User: A phenylalanine near the end of a target strand meets both the starting binder's first helix and the following loop. What surrounds it?

The target, an HTH crp-type domain-containing protein from Hyphomicrobiales: MVAQHDTVWRTRDDLGFVAVVLSGTVSLSLYLPDGRHQIVALQFPLSIIGAIAGGTGLEIVAEETTRICSFPRSHFENVLSRNREMELEFRDQIGVQLDEARNWLLTVGRKTARERVATYLDQLSRGARSIDVSEEHRGLRLPLSRGAMADFLGLTIETVSRRMADLKREGIVDFHDASFAQILSPARLASATGNHLLGEPAKFSRHQPADNQPLTSTPSESA

The starting 94-residue minibinder: QEDRVSEQAEFVDRLFDQIEELIEDGDDIDPESFFVVPMGPGTFSDFDDFFEDARRFRRRGDDDDDDGDFEFIESREDLKELFEEVREELRRFQ

Computed backbone of the complex, before any changes:
């Protein structure tokens, strides 16, 4: 039996395709042979998928109603070959995507469940201009179900739900359904991400005033 | 962050502008090679199946357009409409 599952951006004769997300959200996943999988990227409107060789075995899943425009990769390559400035910009974009993937690797590998959920919400709130955000309320359309969030963050759906409830109880976010949240305190959300370990400015956490210390002694980490 | 979203929108806008210029200059870019795929939640499992269906229909020369899920671009006017739709989406990011 001949397998038909070749990656779309591996092409030897210019038969590959590029996809541009027009609306909605897709996830890209890698699978282990036993069926376990990891969502390794989210693609939002204007994301370009399939423009670079590599990514063997990636699967696309629409996480919400989505529209994609596709065309031969050679058209994309023709544009870049005639426009050096665009070629350099695209290379810079790939560098940014690589850096983001490394940050998600760190997040899934070393952050607590609370930090992972906060990181997800914080990153959506910073880069999601297409989500309705009012001046009085920072609304955030959530593209992933709780199950898909669990697949993305390497958590169980129950853990995602509990950490979301924790953030709501603390007054950092508010929500009444799975598809929309309000960010009540962007600064406290950012603090909940644990990103001070990634070189954030020290003025948030390096000099904790003694008058803000809890009255209890330093808690032991009895995991 | 905000700058990255605006830069991406500008890049996509220029990409489609440049594709239009190549078509007008008589380059080997066929408007009928573009297509739109509407996807409901949870649809599609991998790149190979997704693009293999598109490749199969394009290679048949569009004499059978009944795949149901693909919307093929049939003319320069259809392509201009697609690009205007993309530009409208771009305004939401600016």
């Amino acid at each position: 039996m001949v397998a038909q599952h070749d990656t779309v951006w591996r092409t030897r004769d210019d038969l590959g395709f590029v996809a541009v997300v027009l609306s909605g959200t897709v996830s890209l996943s890698l699978y282990l042979p036993d069926g376990r999988h990891q969502i390794v990227a989210l693609q939002f409107p204007l994301s370009i998928i399939g423009a670079i060789a590599g990514g063997t075995g990636l699967e696309i899943v629409a996480e919400e109603t989505t529209r994609i425009c596709s065309f031969p990769r050679s058209h994309f390559e023709n544009v870049l070959s005639r426009n050096r400035e665009m070629e350099l910009e695209f290379r810079d974009q790939i560098g940014v995507q690589l850096d983001e993937a490394r940050n998600w690797l760190l997040t899934v590998g070393r952050k607590t469940a609370r930090e992972r959920v906060a990181t997800y919400l914080d990153q959506l709130s910073r880069g999601a201009r297409s989500i309705d955000v009012s001046e009085e309320h920072r609304g955030l359309r959530l593209p992933l179900s709780r199950g898909a969030m669990a697949d993305f963050l390497g958590l169980t759906i129950e853990t995602v739900s509990r950490r979301m409830a924790d953030l709501k109880r603390e007054g950092i976010v508010d929500f009444h359904d799975a598809s929309f949240a309000q960010i009540l305190s962007p600064a406290r959300l950012a603090s909940a991400t644990g990103n001070h370990l990634l070189g954030e400015p020290a003025k948030f956490s390096r000099h904790q005033p003694a008058d803000n210390q809890p009255l209890t002694s330093t808690p032991s980490e009895s995991a | 962050q905000e700058d990255r979203v605006s830069e991406q929108a500008e890049f996509v806008d220029r990409l489609f502008d440049q594709i239009e210029e190549l078509i007008e200059d008589g380059d080997d870019i066929d408007p009928e090679s573009f297509f739109v795929v509407p996807m409901g939640p949870g649809t599609f499992s991998d790149f190979d199946d997704f693009f293999e269906d598109a490749r199969r229909f394009r290679r048949r020369g569009d004499d059978d357009d009944d795949d149901g899920d693909f919307e093929f671009i049939e003319s320069r006017e259809d392509l201009k409409e697609l690009f205007e739709e993309v530009r409208e989406e771009l305004r939401r990011f600016q």

Model: That residue, F71, lies between target helices that meet the binder's first helix and target strands that pair with the binder's strands. All structures and binding outcomes here come from computation, not measurement.

User: The first trial changes the binder by D27->E and R55->M. What happens?

Model: It ranks about the same, so the start remains the baseline. Loop residue E27 keeps the salt bridge to target R82, and helical M55 touches target F17 as arginine did, suggesting that contact needs no charge.

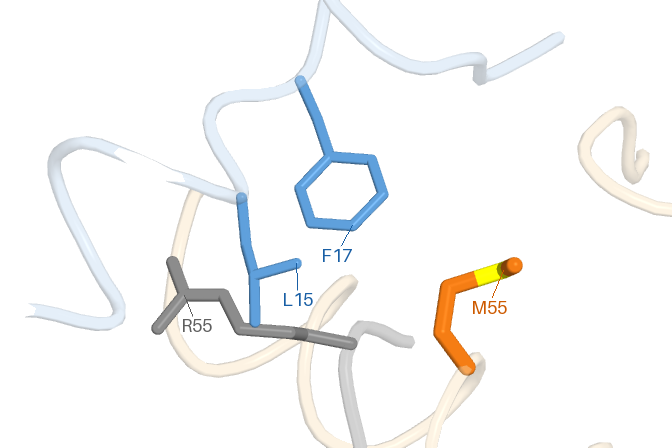
R55->M beside target L15 and F17, with the old side chain gray, the new one orange and target residues blue. Dashes in these pictures mark polar contacts in a single prediction; a bond that most other predictions lack is treated as absent in the text.

User: What about F11->Q with I29->V?

Model: The pair is predicted to bind worse. In the first helix, F11 nestles among target I48, F76, M86, E89, F90 and Q93, while glutamine keeps only E89. Loop residue V29 still reaches target H75, so vacating that largely hydrophobic pocket is the likelier cost.

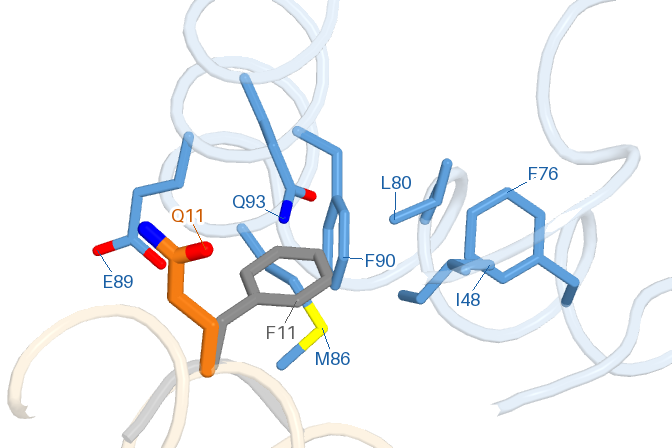
F11->Q with target F76, M86, E89 and F90.

User: And V5->R with S45->R?

Model: The calculation favors this pair, which becomes the baseline. From the first helix, R5 keeps valine's contact with target G127, hydrogen-bonds to its backbone and reaches target F44, despite the like charge of target R129 nearby. On the second strand, position 45 goes from grazing the target to a backbone hydrogen bond with its I60. Either change could be responsible.

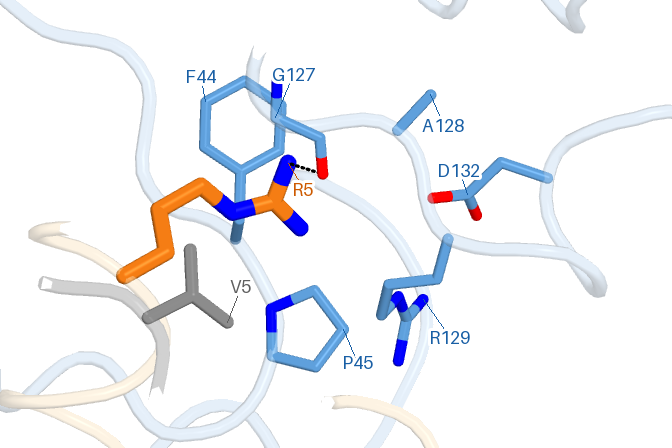
V5->R with target F44, G127 and R129.

User: How do F34->L and F93->L fare?

Model: They rank worse. Loop residue 34 keeps target F71 but loses H75, while position 93, in the third helix, trades target R129 for P45 and L46. Flat rings may span these surfaces better than leucine.

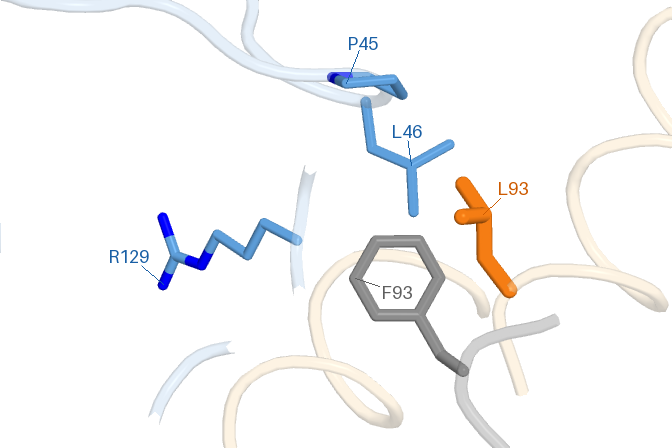
F93->L with target P45, L46 and R129.

User: Next, R4->K and F44->L?

Model: Predicted binding is essentially unchanged. In the first helix, K4 retains target V96 but loses the salt bridge to target E100, which appears dispensable. On the binder's second strand, L44 covers target E59 and V61 as phenylalanine did.

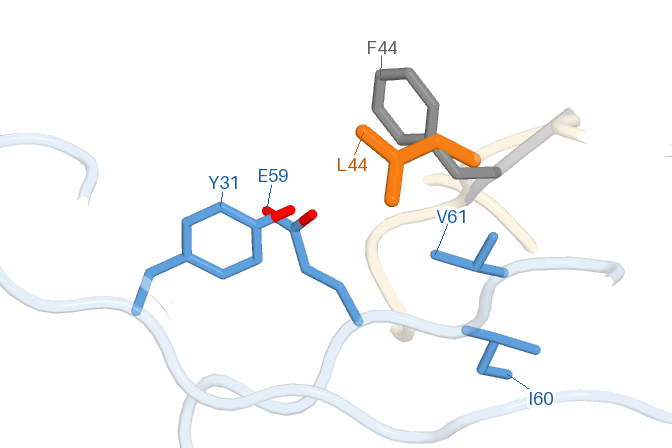
Binder F44->L with target E59 and V61.

User: What of F51->W with L82->E?

Model: The design ranks far worse. In the second helix, tryptophan keeps target F17 but loses V18. In the third, L82 rests against target L22 and C69, whereas glutamate merely brushes target R67. A charge probably suits that nonpolar patch poorly, though the bulkier ring may also contribute.

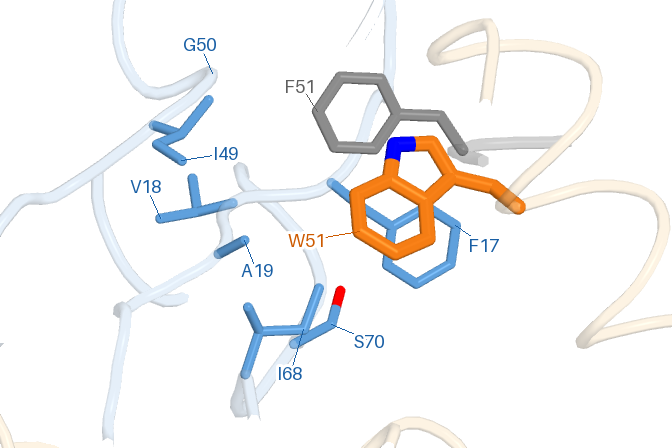
F51->W with target F17 and V18.

User: And A9->L with F47->P?

Model: These are disfavored by the calculation. L9, in the first helix, touches target L46 as alanine did. In the second helix, proline keeps target I60 and finds W9 and F17, but loses I49, G50 and L58. The backbone hydrogen bond to L58 also goes, plausibly because proline has no amide hydrogen.

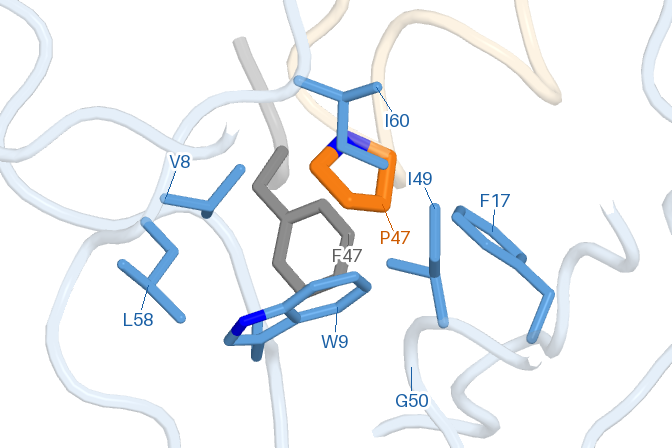
F47->P with target I49, G50, L58 and I60.

User: What do F44->S and F51->Y do?

Model: This version is predicted to bind better and becomes the baseline. Binder S44 stays against target E59 and V61, adding a hydrogen bond to E59. Y51 keeps target F17 and exchanges V18 for S70, F71 and P72. Both new hydroxyls may suit these partly polar surroundings, but neither is tested alone.

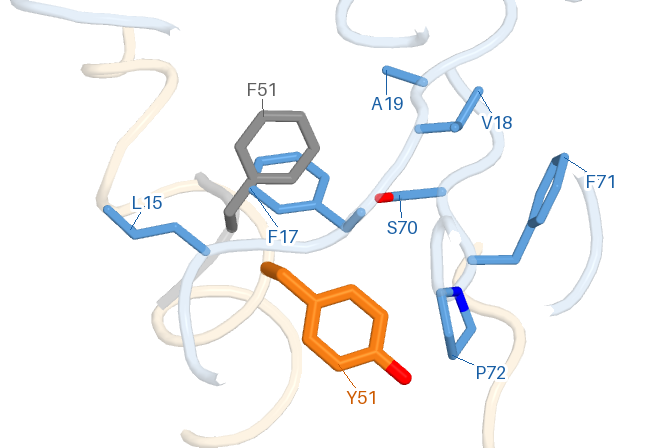
F51->Y with target F17, S70, F71 and P72.

User: How about I29->G and E71->D?

Model: Predicted binding is far worse. Glycine all but loses isoleucine's contact with target H75 and may loosen the loop. In another binder loop, the shorter D71 loses glutamate's salt bridge to target R67.

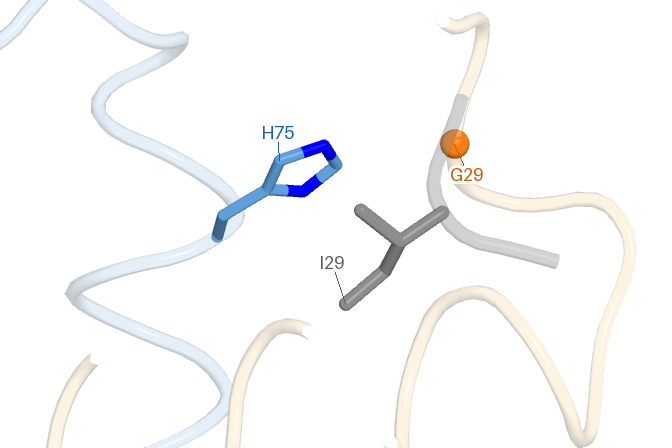
I29->G beside target H75.

User: And R5->T with M39->Q?

Model: The calculation strongly disfavors them. Threonine gives up target F44 and G127, only skimming L46 and A128. On the first strand, Q39 preserves the backbone bond to target T66 but loses methionine's contacts with I60 and A62. Reach at 5 and hydrophobicity at 39 may both matter.

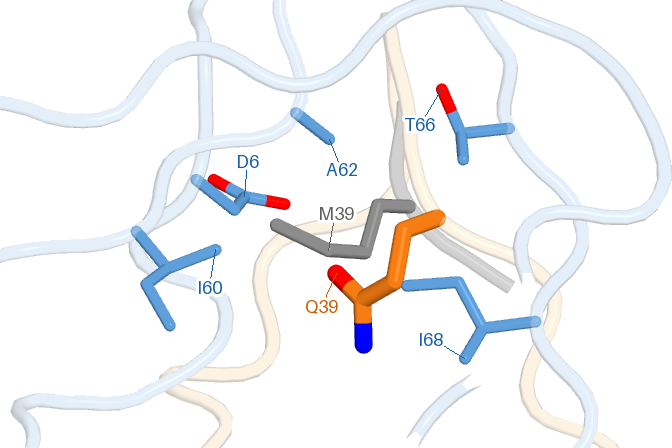
M39->Q with target I60, A62 and T66.

User: What follows from D48->G and F50->P?

Model: The result ranks worse. G48 loses aspartate's hydrogen bond to the backbone of target G57. P50 retains target F17 but abandons I60, I68 and S70. Both new residues also tend to destabilize helices, and both sit in the binder's second helix.

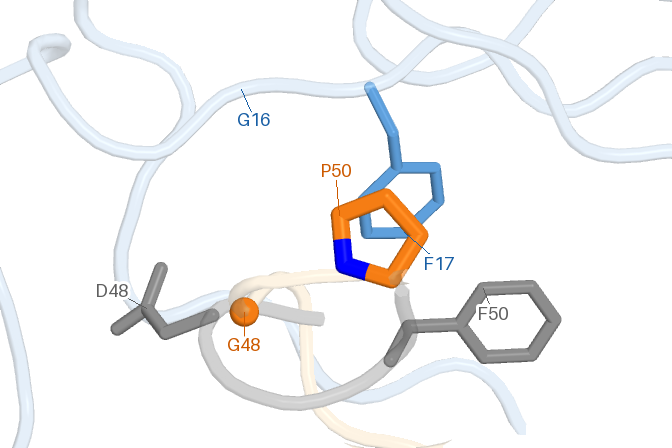
F50->P and D48->G near target G16 and F17, with the old binder laid onto the new pose.

User: What about F16->D with R92->A?

Model: This pair is predicted to bind far worse. F16, in the first helix, lies against target V20, C69 and F71, and R92, in the third, against target I131. Neither replacement holds a steady contact. Aspartate is chemically a poor match for the hydrophobic patch around F16.

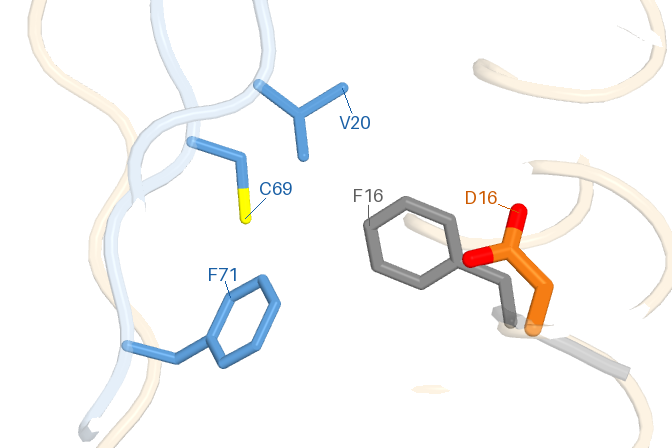
F16->D with target V20, C69 and F71.

User: And V37->L with M39->T?

Model: They rank far worse. Both first-strand positions keep their backbone bonds, to target I68 and T66 respectively, but threonine loses target I60 and A62. Glutamine loses the same contacts, which points toward methionine's side chain, though neither trial isolates it.

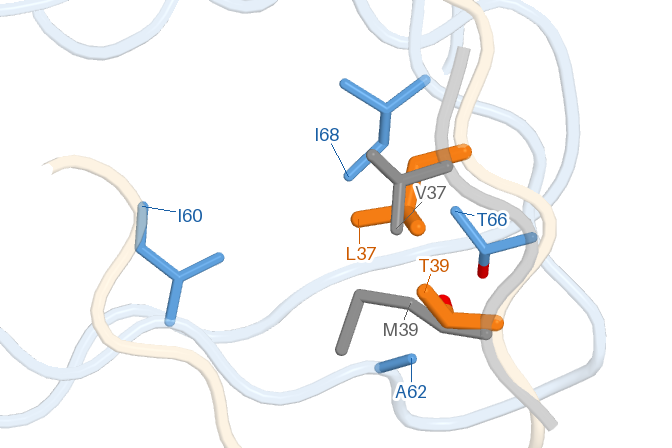
M39->T and V37->L with target I60, A62, T66 and I68.

User: How do L15->I and I19->L compare?

Model: They rank level with the baseline, which stays. In the first helix, I15 keeps target F76 and V79 and adds M86, while L19 sits closer against target F71, H75 and V79. This face seems to accept similar hydrophobic shapes, without rewarding the extra contact.

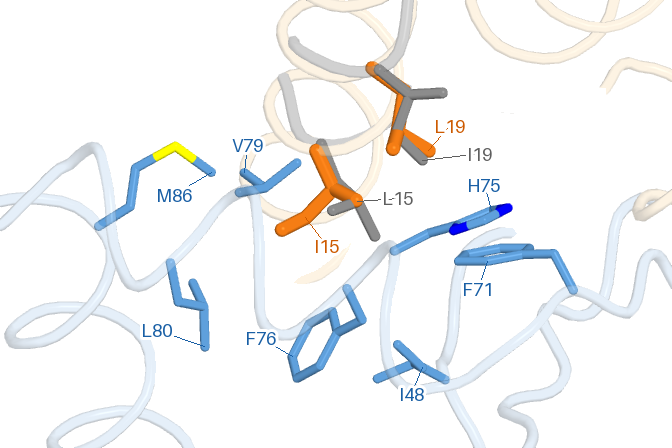
L15->I and I19->L with target F71, H75, F76, V79 and M86.

User: What about E71->Q and R92->K?

Model: The prediction hardly moves. Binder Q71 loses the salt bridge to target R67, hinting that I29->G is the costlier half of the earlier pair. K92 still touches target I131. Binder Y51 also leaves target S70, F71 and P72, so those contacts seem inessential.

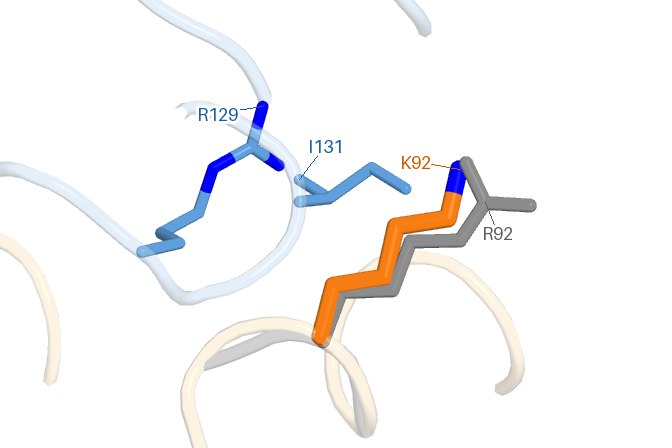
R92->K with target R129 and I131.

User: And R4->K with F11->Y?

Model: The calculation disfavors the combination. K4 loses target V96. Y11 hydrogen-bonds to the backbone of target M86 and gains I48, but loses F76. Since R4->K is tolerated in an earlier trial, I suspect the pocket accommodates the hydroxyl poorly.

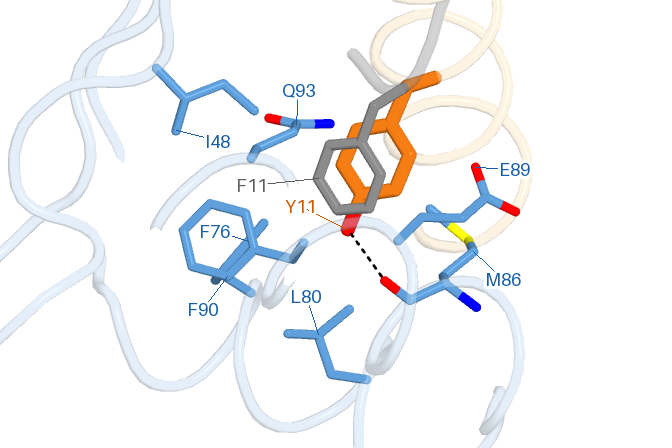
F11->Y with target I48, F76, M86 and F90.

User: Which design is best overall?

Model: The one carrying V5->R, S45->R, F44->S and F51->Y, which ranks far better than the start and has a confidently predicted interface.

Its sequence: QEDRRSEQAEFVDRLFDQIEELIEDGDDIDPESFFVVPMGPGTSRDFDDFYEDARRFRRRGDDDDDDGDFEFIESREDLKELFEEVREELRRFQ

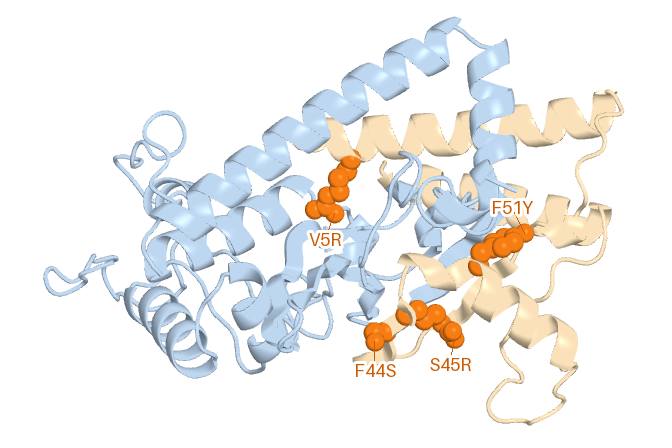
The final complex, with the target pale blue, the binder pale orange and side chains that differ from the start as orange spheres.

User: What does this target want from a binder?

Model: With the caution that all changes come in pairs, the predictions favor a hydrophobic first-helix face: F11 in the pocket by target F76 and F90, F16 against target F71, and leucine or isoleucine at 15 and 19. They also favor backbone pairing along target I60 to S70, supported by binder M39, F47 and F50, with binder I29 and F34 covering target H75 and binder L82 against target L22 and C69.

Around that core, they favor a long arginine at binder position 5 together with R45, and serine at 44 together with tyrosine at 51. The salt bridges from binder positions 4 and 71 appear optional. The things to avoid are polar or charged replacements at 11, 16, 39 and 82, glycine at 29, and proline in the second helix.